Our target is a bacterial Pleckstrin homology domain-containing protein from Bacillota.

Here is its sequence: MTNLSWIFYKEIPVPHDVQELLINGEVAERAFRTVRDVAIFTNKRLIVKDVQGLTGSKVEIYSLPYSSVHMWSTENAGMLDFTSEVELWTRAGNIKIQLKRDINIRTFERLLAEYIL

And here is the starting nanobody, numbered sequentially along the chain: QVQLVESGGGLVQAGGSLRLSCAASGFTGSIESMRWYRQAPGKEREWVAAIYVGTGSIYYADSVKGRFTISRDNAKNTVYLQMNSLKPEDTAVYYCNVLERVGEIKFTLYWGQGTQVTVSA

Computed backbone of the complex, before any changes:
């Protein structure tokens, strides 16, 4: 079982190089900065890209089809850490997304619902 | 330990031909697709052609359609790009790119170091 944990820091413009990952008919719509690169919401999936190595010659990619998400939960930020958490229950296992203070949990949940439902 | 080794680049006159090769080795998962990209000086890297291993589907950018042919040697995990009727605007570093599936939702994308193609007028 996969237990993944991702951290999203803030929303950013969609990087142009994301086009290299897309298939015919796929459009990248929203992007968030992560620890090592970017997470992208497309009209088909959530892509989490993790650049590795000194030259960027290896890129780890998670592709999460929205249809694979069975349910999700949200937890509002505590006053001490200012972070919120979303947990996704997916066919590939559970995924936790920590949202840093620049990301509003209610806005993010609405975004998530728009893509999954 | 994954290695992508491009070869076949060089200098050729307009109207000429070159064949690029990319030998791929060291994968632990399955290869999903093999692709060619190119980057001319001062320009963004652009996609050229792709072959999907499972379906055998092949796709080309409009700028090379009819002149370039992508093919694959299944036995050697080698992808080729046959480039005919070359034009000066085809001058670029050509990169091999391999998408490996390593899990249900996990992929690894590998880039080669590139091979220079120069087309003189």

Every structure and every effect on binding that follows is computed, not measured.

Swap in Y52I and I105E, and the binder ends up far weaker by prediction, with no reliable placement on the target. In the starting design, Y52 in CDR2 only grazes target I23. But I105 in CDR3 nestles against target Y62, S63, L64 and A92, and its backbone hydrogen-bonds to that of S63. Putting a charge in that largely nonpolar spot is the likely problem, though the mutations come together. We keep the start as our working design.

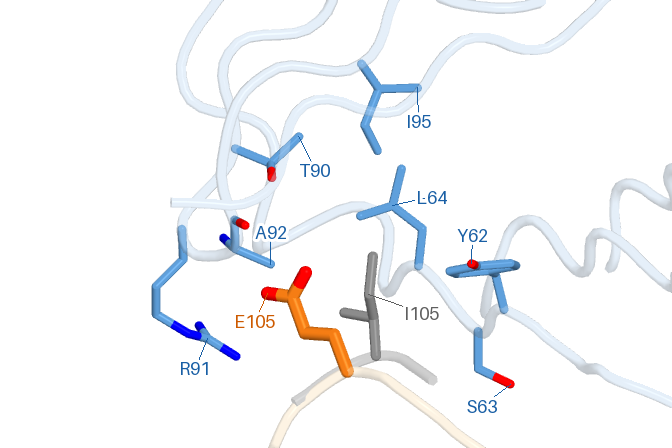
I105E is laid onto the earlier pose, with the old side chain gray, the new one orange, and target residues including Y62, S63, L64 and A92 blue. Throughout, dashed lines are the polar contacts of just the one model drawn; some don't hold up in repeat predictions, and the text doesn't count them.

What we model next is T108I, and it appears to enhance binding. This CDR3 position rests against target K58 both before and after. Lysine has a long hydrocarbon stem beneath its charge, and isoleucine probably covers that stem better than the smaller, polar threonine. T108I joins the working design.

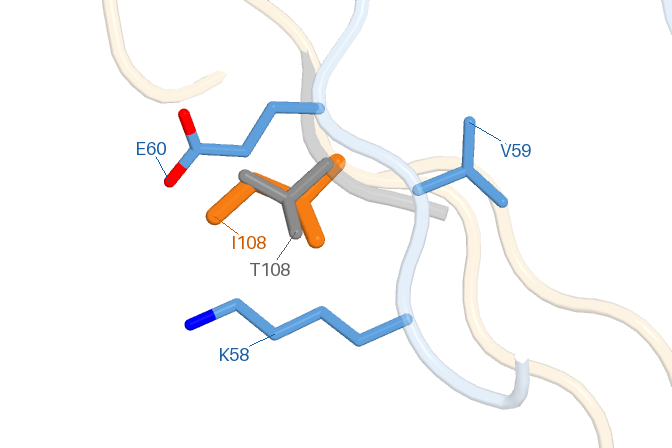
T108I is shown beside target K58, V59 and E60.

Now take I105M with F107M: set against the working design, the pair is predicted to roughly match it. Both positions keep their backbone hydrogen bonds, to target S63 and I61 respectively. M105 gives up target Y62 but holds S63, L64 and A92, while the side-chain contact at 107 moves from target S63 to I61. Elsewhere, binder Y37 gains a hydrogen bond to target E20, and binder E104 and L109 lose some packing. Flexible nonpolar side chains seem tolerated here, but we keep neither.

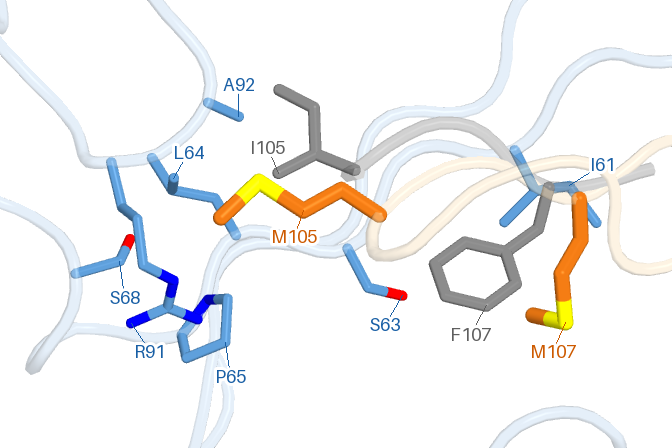
I105M and F107M appear with target residues including I61, S63, L64 and A92.

Swap in S33I, and we get a stronger predicted binder. Serine at this CDR1 position has no lasting contact, whereas isoleucine just reaches target I23. Binder Y52 also gains hydrogen bonds to target N24, including its backbone, although binder E104 loses its packing against target R91. The larger side chain may help settle this patch, and we carry it forward.

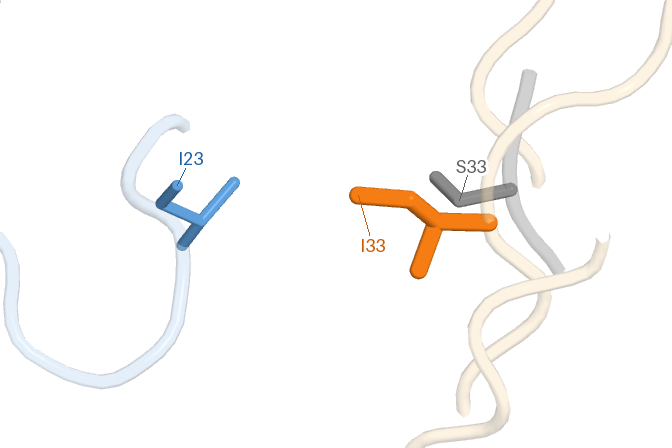
S33I is shown next to target I23.

The design modeled here is Y52N with K106S, and it appears to impair binding severely; no convincing complex emerges. Y52 had been lying against target I23 and hydrogen-bonding to N24. K106 had been lying along target E60 and Y62, with a salt bridge to E60. The shorter replacements probably cannot reach those partners, and serine has no charge to offer. We can't separate the two losses.

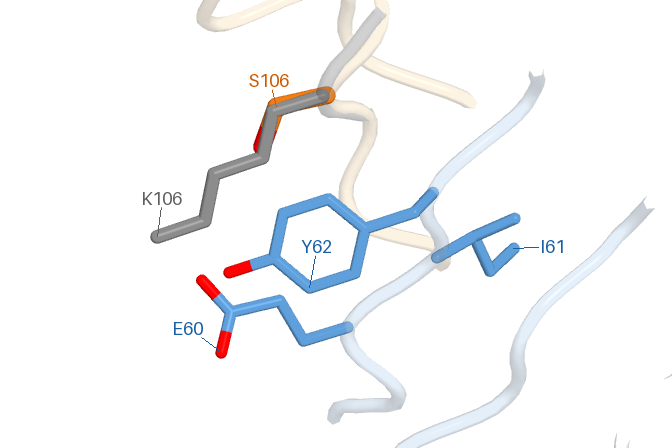
K106S appears with target E60, I61 and Y62.

Consider R35I with K106H. Its predicted standing is far below the working design, with no dependable binding position. R35, in CDR1, had been hydrogen-bonding to the target backbone at E20 and L22, which an isoleucine side chain cannot do. Histidine is shorter than lysine and mostly uncharged, so it is probably a poor partner for target E60. Either mutation could be responsible.

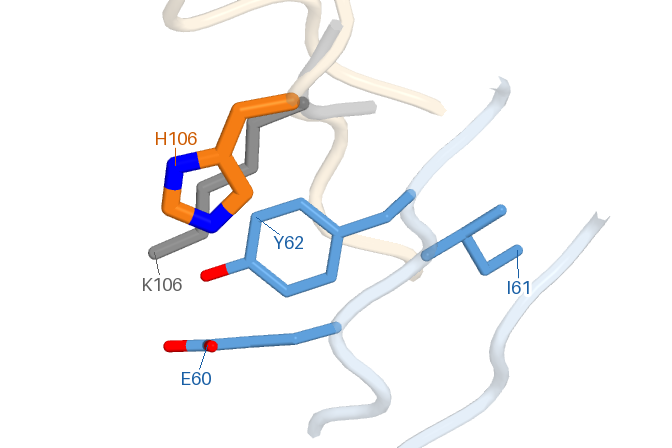
K106H is shown alongside target E60, I61 and Y62.

Put in V102L, and the binder is predicted to end up weaker. This position is in CDR3, yet neither valine nor leucine makes sustained contact with the target, so the contacts don't explain the result. The working design stays as it is.

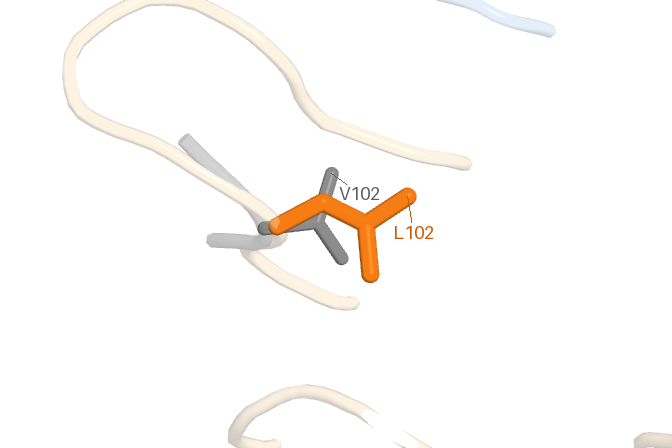
V102L is shown with no target residue near enough to draw.

What we model in this case is T55S with F107L, and it appears to improve binding. Position 55, in CDR2, has no regular target partner either way. L107 keeps what phenylalanine has in the working design: a backbone hydrogen bond with target I61, and packing against I61 and S63. Leucine may fit that surface more comfortably, but the contacts don't show why, or which mutation matters. Both go forward.

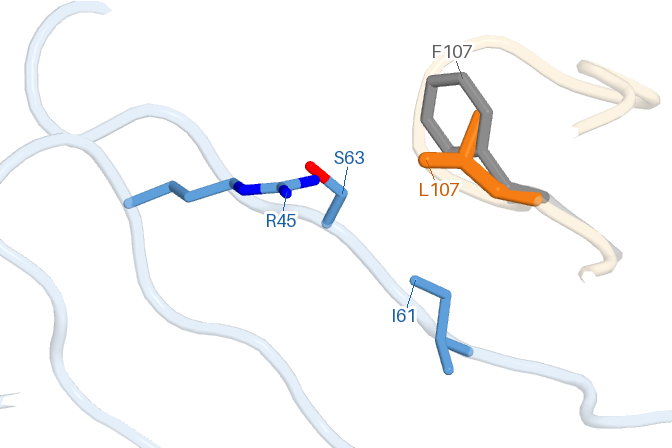
F107L appears with target R45, I61 and S63.

The next pair is I58T and R101K, and by prediction it underperforms the working design. Neither binder position, 58 in CDR2 or 101 in CDR3, consistently touches the target before or after. Binder Y52 does lose a hydrogen bond to target N24, which suggests an indirect effect. We leave both mutations behind.

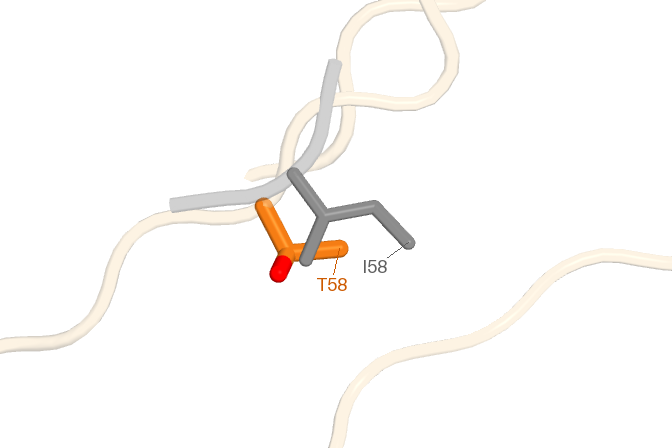
Binder mutation I58T is shown with no target residue in drawing range.

Swap in V102L and G103A, and the expected binding gets stronger. Neither position engages the target directly, but others gain: binder I33 now packs against target I23, binder Y52 packs against target N24, and binder K106 adds a salt bridge to target D50. Alanine restricts the backbone more than glycine, so the loop may be better organized. Remember that V102L alone fared worse in an earlier background; G103A isn't tested alone, so the credit goes to the pair. We adopt both.

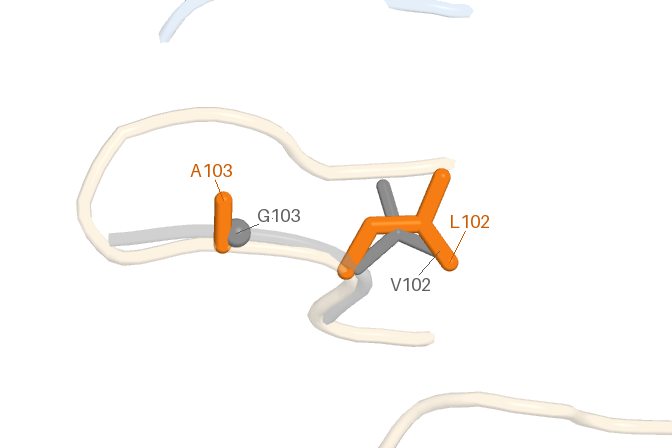
V102L and G103A are shown without target residues, none being close enough.

Here we model Y52R with L109D, and binding appears badly impaired, with no trustworthy placement. Arginine replaces the tyrosine that was resting on target I23 and N24 and hydrogen-bonding to N24. L109 was pairing its backbone with target V59. Aspartate could make that bond in principle, but it brings a negative charge near the target's nonpolar L21, V59 and I61 and its acidic E20. Both mutations are plausible causes.

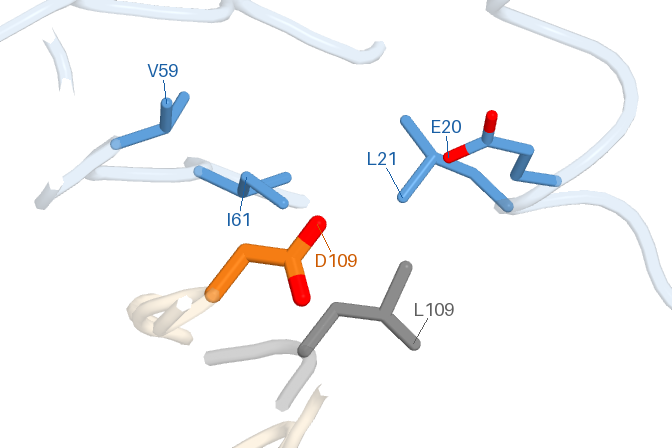
L109D is shown among target E20, L21, V59 and I61.

Now a single mutation, I105S: it is predicted to fall far short of the working design, and the binder finds no convincing position. Serine still has the backbone to pair with target S63, but it lacks the bulk that isoleucine sets against target Y62, L64 and A92. With nothing else changed, this is our cleanest evidence that the spot needs a sizable nonpolar side chain.

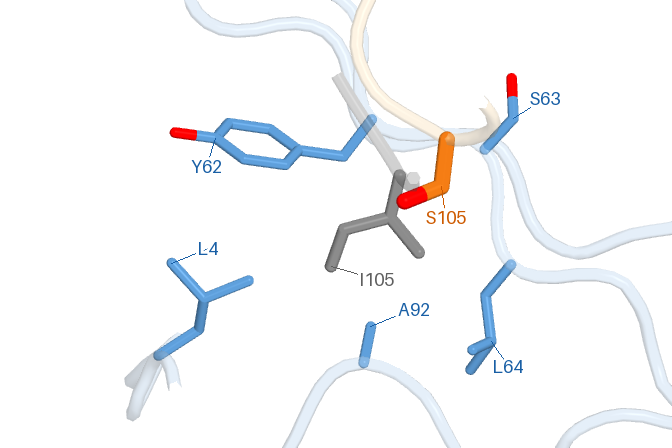
I105S appears with target L4, Y62, S63, L64 and A92.

Swap in L107F, restoring the original residue, and the binder ends up much weaker in the model. The backbone bond to target I61 and the contact with S63 survive, but side-chain packing against I61 goes. Farther away, binder I33, R35 and Y52 lose contacts with target I23, L22 and N24 respectively, while binder Y37 gains one with target E20. Earlier designs accommodated phenylalanine, so perhaps its ring disturbs the fit that has developed since. Leucine stays.

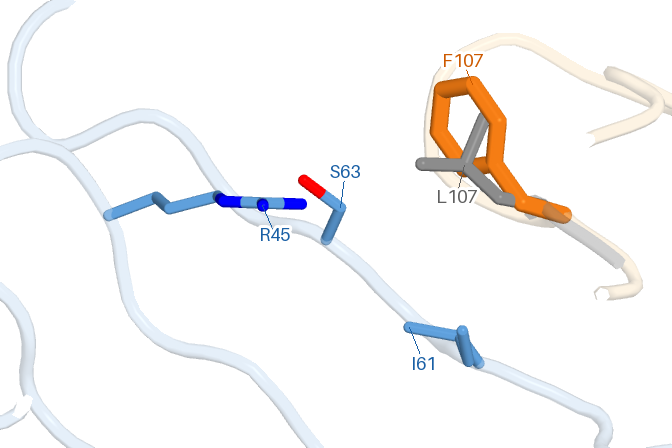
L107F is shown beside target R45, I61 and S63.

What is modeled next is Y59T with I105T, and it appears to damage binding heavily, leaving no credible complex. Binder Y59, in CDR2, had been leaning on target N24, and I105 on the target patch around Y62, L64 and A92. Threonine branches like isoleucine but is smaller and polar. That fits what serine showed at 105, though losing the tyrosine ring may contribute too.

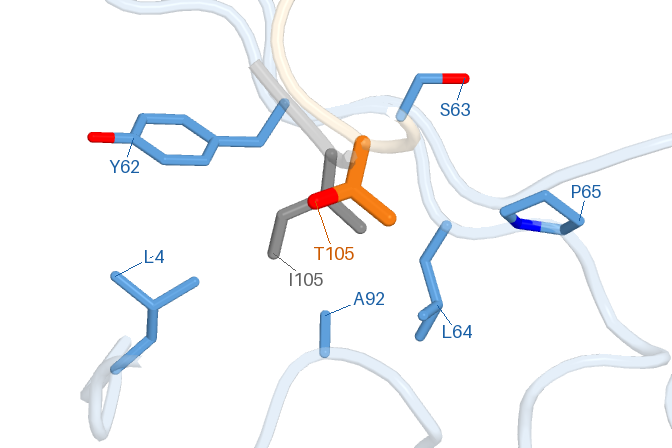
I105T appears with target residues including Y62, S63, L64 and A92.

Take L107V together with Y110S. Its computed standing is far behind the working design, and its placement is uncertain. Valine may be too short to cover target I61 and S63 as leucine does, and serine removes the ring that binder Y110 lays against target K58. Both mutations shrink a contacting side chain, and we can't say which costs more.

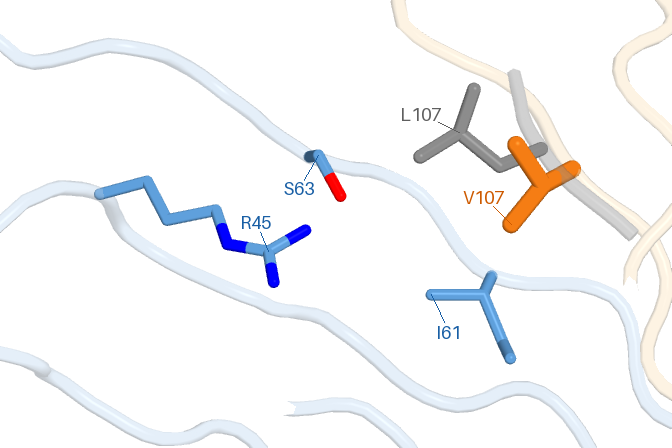
L107V is shown with target R45, I61 and S63.

Bring in Y59F and L107P, and we have a far weaker predicted binder, with no well-defined seat on the target. Y59F removes only the hydroxyl from a residue that touched target N24. Proline, however, has no backbone amide hydrogen and fits poorly in a paired strand, just where L107 was bonding to the backbone of target I61. Chemistry makes proline the main suspect, though this design doesn't isolate it.

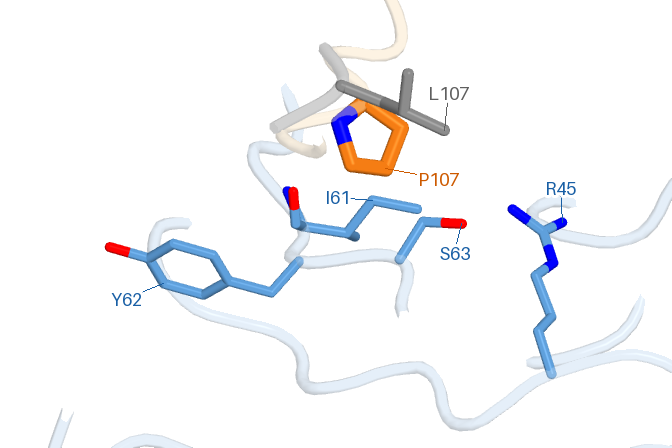
L107P is laid onto the earlier pose beside target R45, I61, Y62 and S63.

In this case we model L109V with Y110R, and it appears to weaken binding greatly. V109 keeps the backbone bond to target V59 and even picks up contact with I61. But where Y110 rested against target K58, R110 now puts one positive charge beside another. Binder Y52 and E104 also lose packing against target I23 and R91, while binder Y37 gains some against target E20. Repulsion is the likeliest explanation, although valine may share the blame.

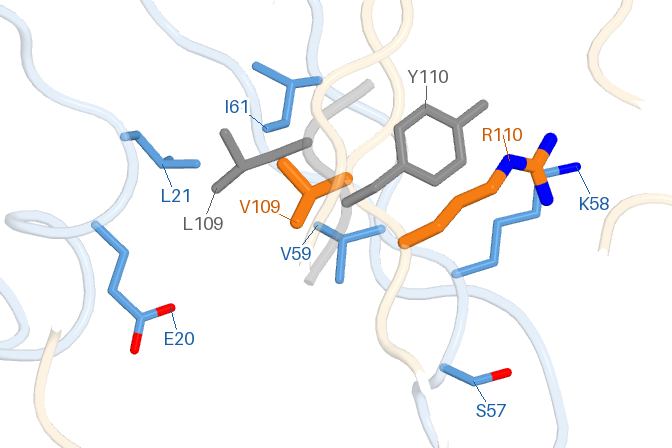
L109V and Y110R appear with target residues including K58, V59 and I61.

And R101K on its own is predicted to underperform the working design. The charge is preserved, and neither side chain has a steady target partner. Binder Y52 loses its packing against target N24, so both designs containing R101K give up something at that same place. Arginine may support the binder's loop arrangement, but direct contacts don't explain it. We keep R101.

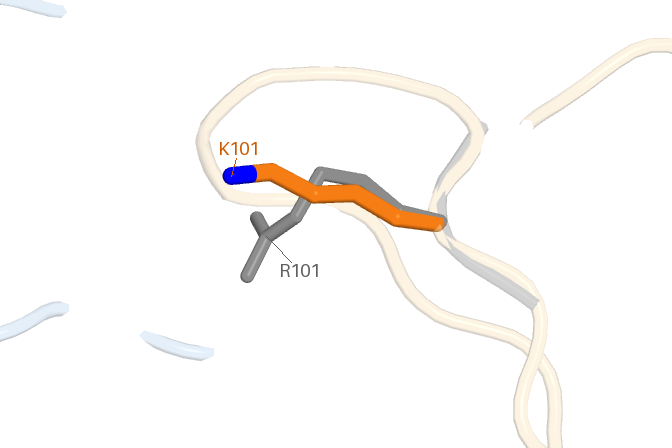
R101K is shown with no target residue close enough to include.

So the best design overall carries S33I, T55S, V102L, G103A, F107L and I108 from the T108I mutation. It is predicted to bind far better than the start, with a confidently modeled interface.

Here is its sequence: QVQLVESGGGLVQAGGSLRLSCAASGFTGSIEIMRWYRQAPGKEREWVAAIYVGSGSIYYADSVKGRFTISRDNAKNTVYLQMNSLKPEDTAVYYCNVLERLAEIKLILYWGQGTQVTVSA

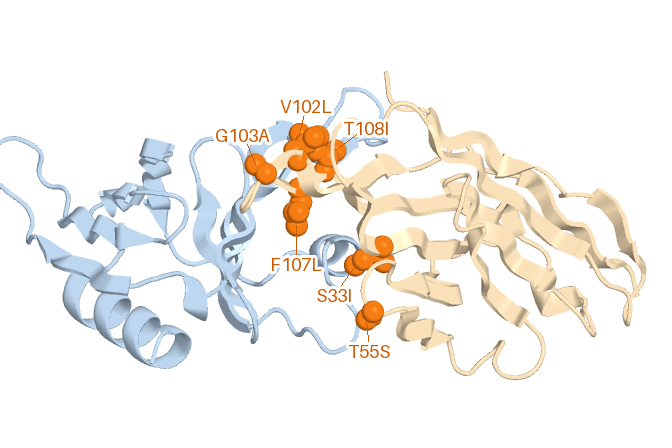
The whole final complex shows the target in pale blue, the binder in pale orange, and side chains that differ from the start as orange spheres.

What does this target want? The predictions favor a CDR3 that runs alongside a target strand, with binder positions 105, 107 and 109, and then framework W111, pairing their backbones with target S63, I61, V59 and S57. Along that stretch they favor a substantial nonpolar residue at 105, leucine at 107 and isoleucine at 108; methionines at 105 and 107 together are tolerated in an earlier background. The best design also keeps a nonpolar L109, the ring of Y110 against target K58, and complementary charges: binder K106 with target D50 and E60, and binder E104 with target R91.

Around target E20 to N24, the predictions favor binder I33 against I23, binder Y52 both packing and hydrogen-bonding at N24, and binder R35 reaching the target backbone. The binder's W47 and Y59 also rest on target N24, and its R45 forms a salt bridge with target E20.

They disfavor small polar residues at 105 and, in the refined interface, phenylalanine at 107. Designs with paired mutations also warn against charge at 105 or 109, proline or valine at 107, a positive residue facing target K58, and giving up binder R35, Y52 or K106. Finally, they favor keeping R101 and pairing L102 with A103, a reminder that residues with no steady contact of their own can still shift predicted binding.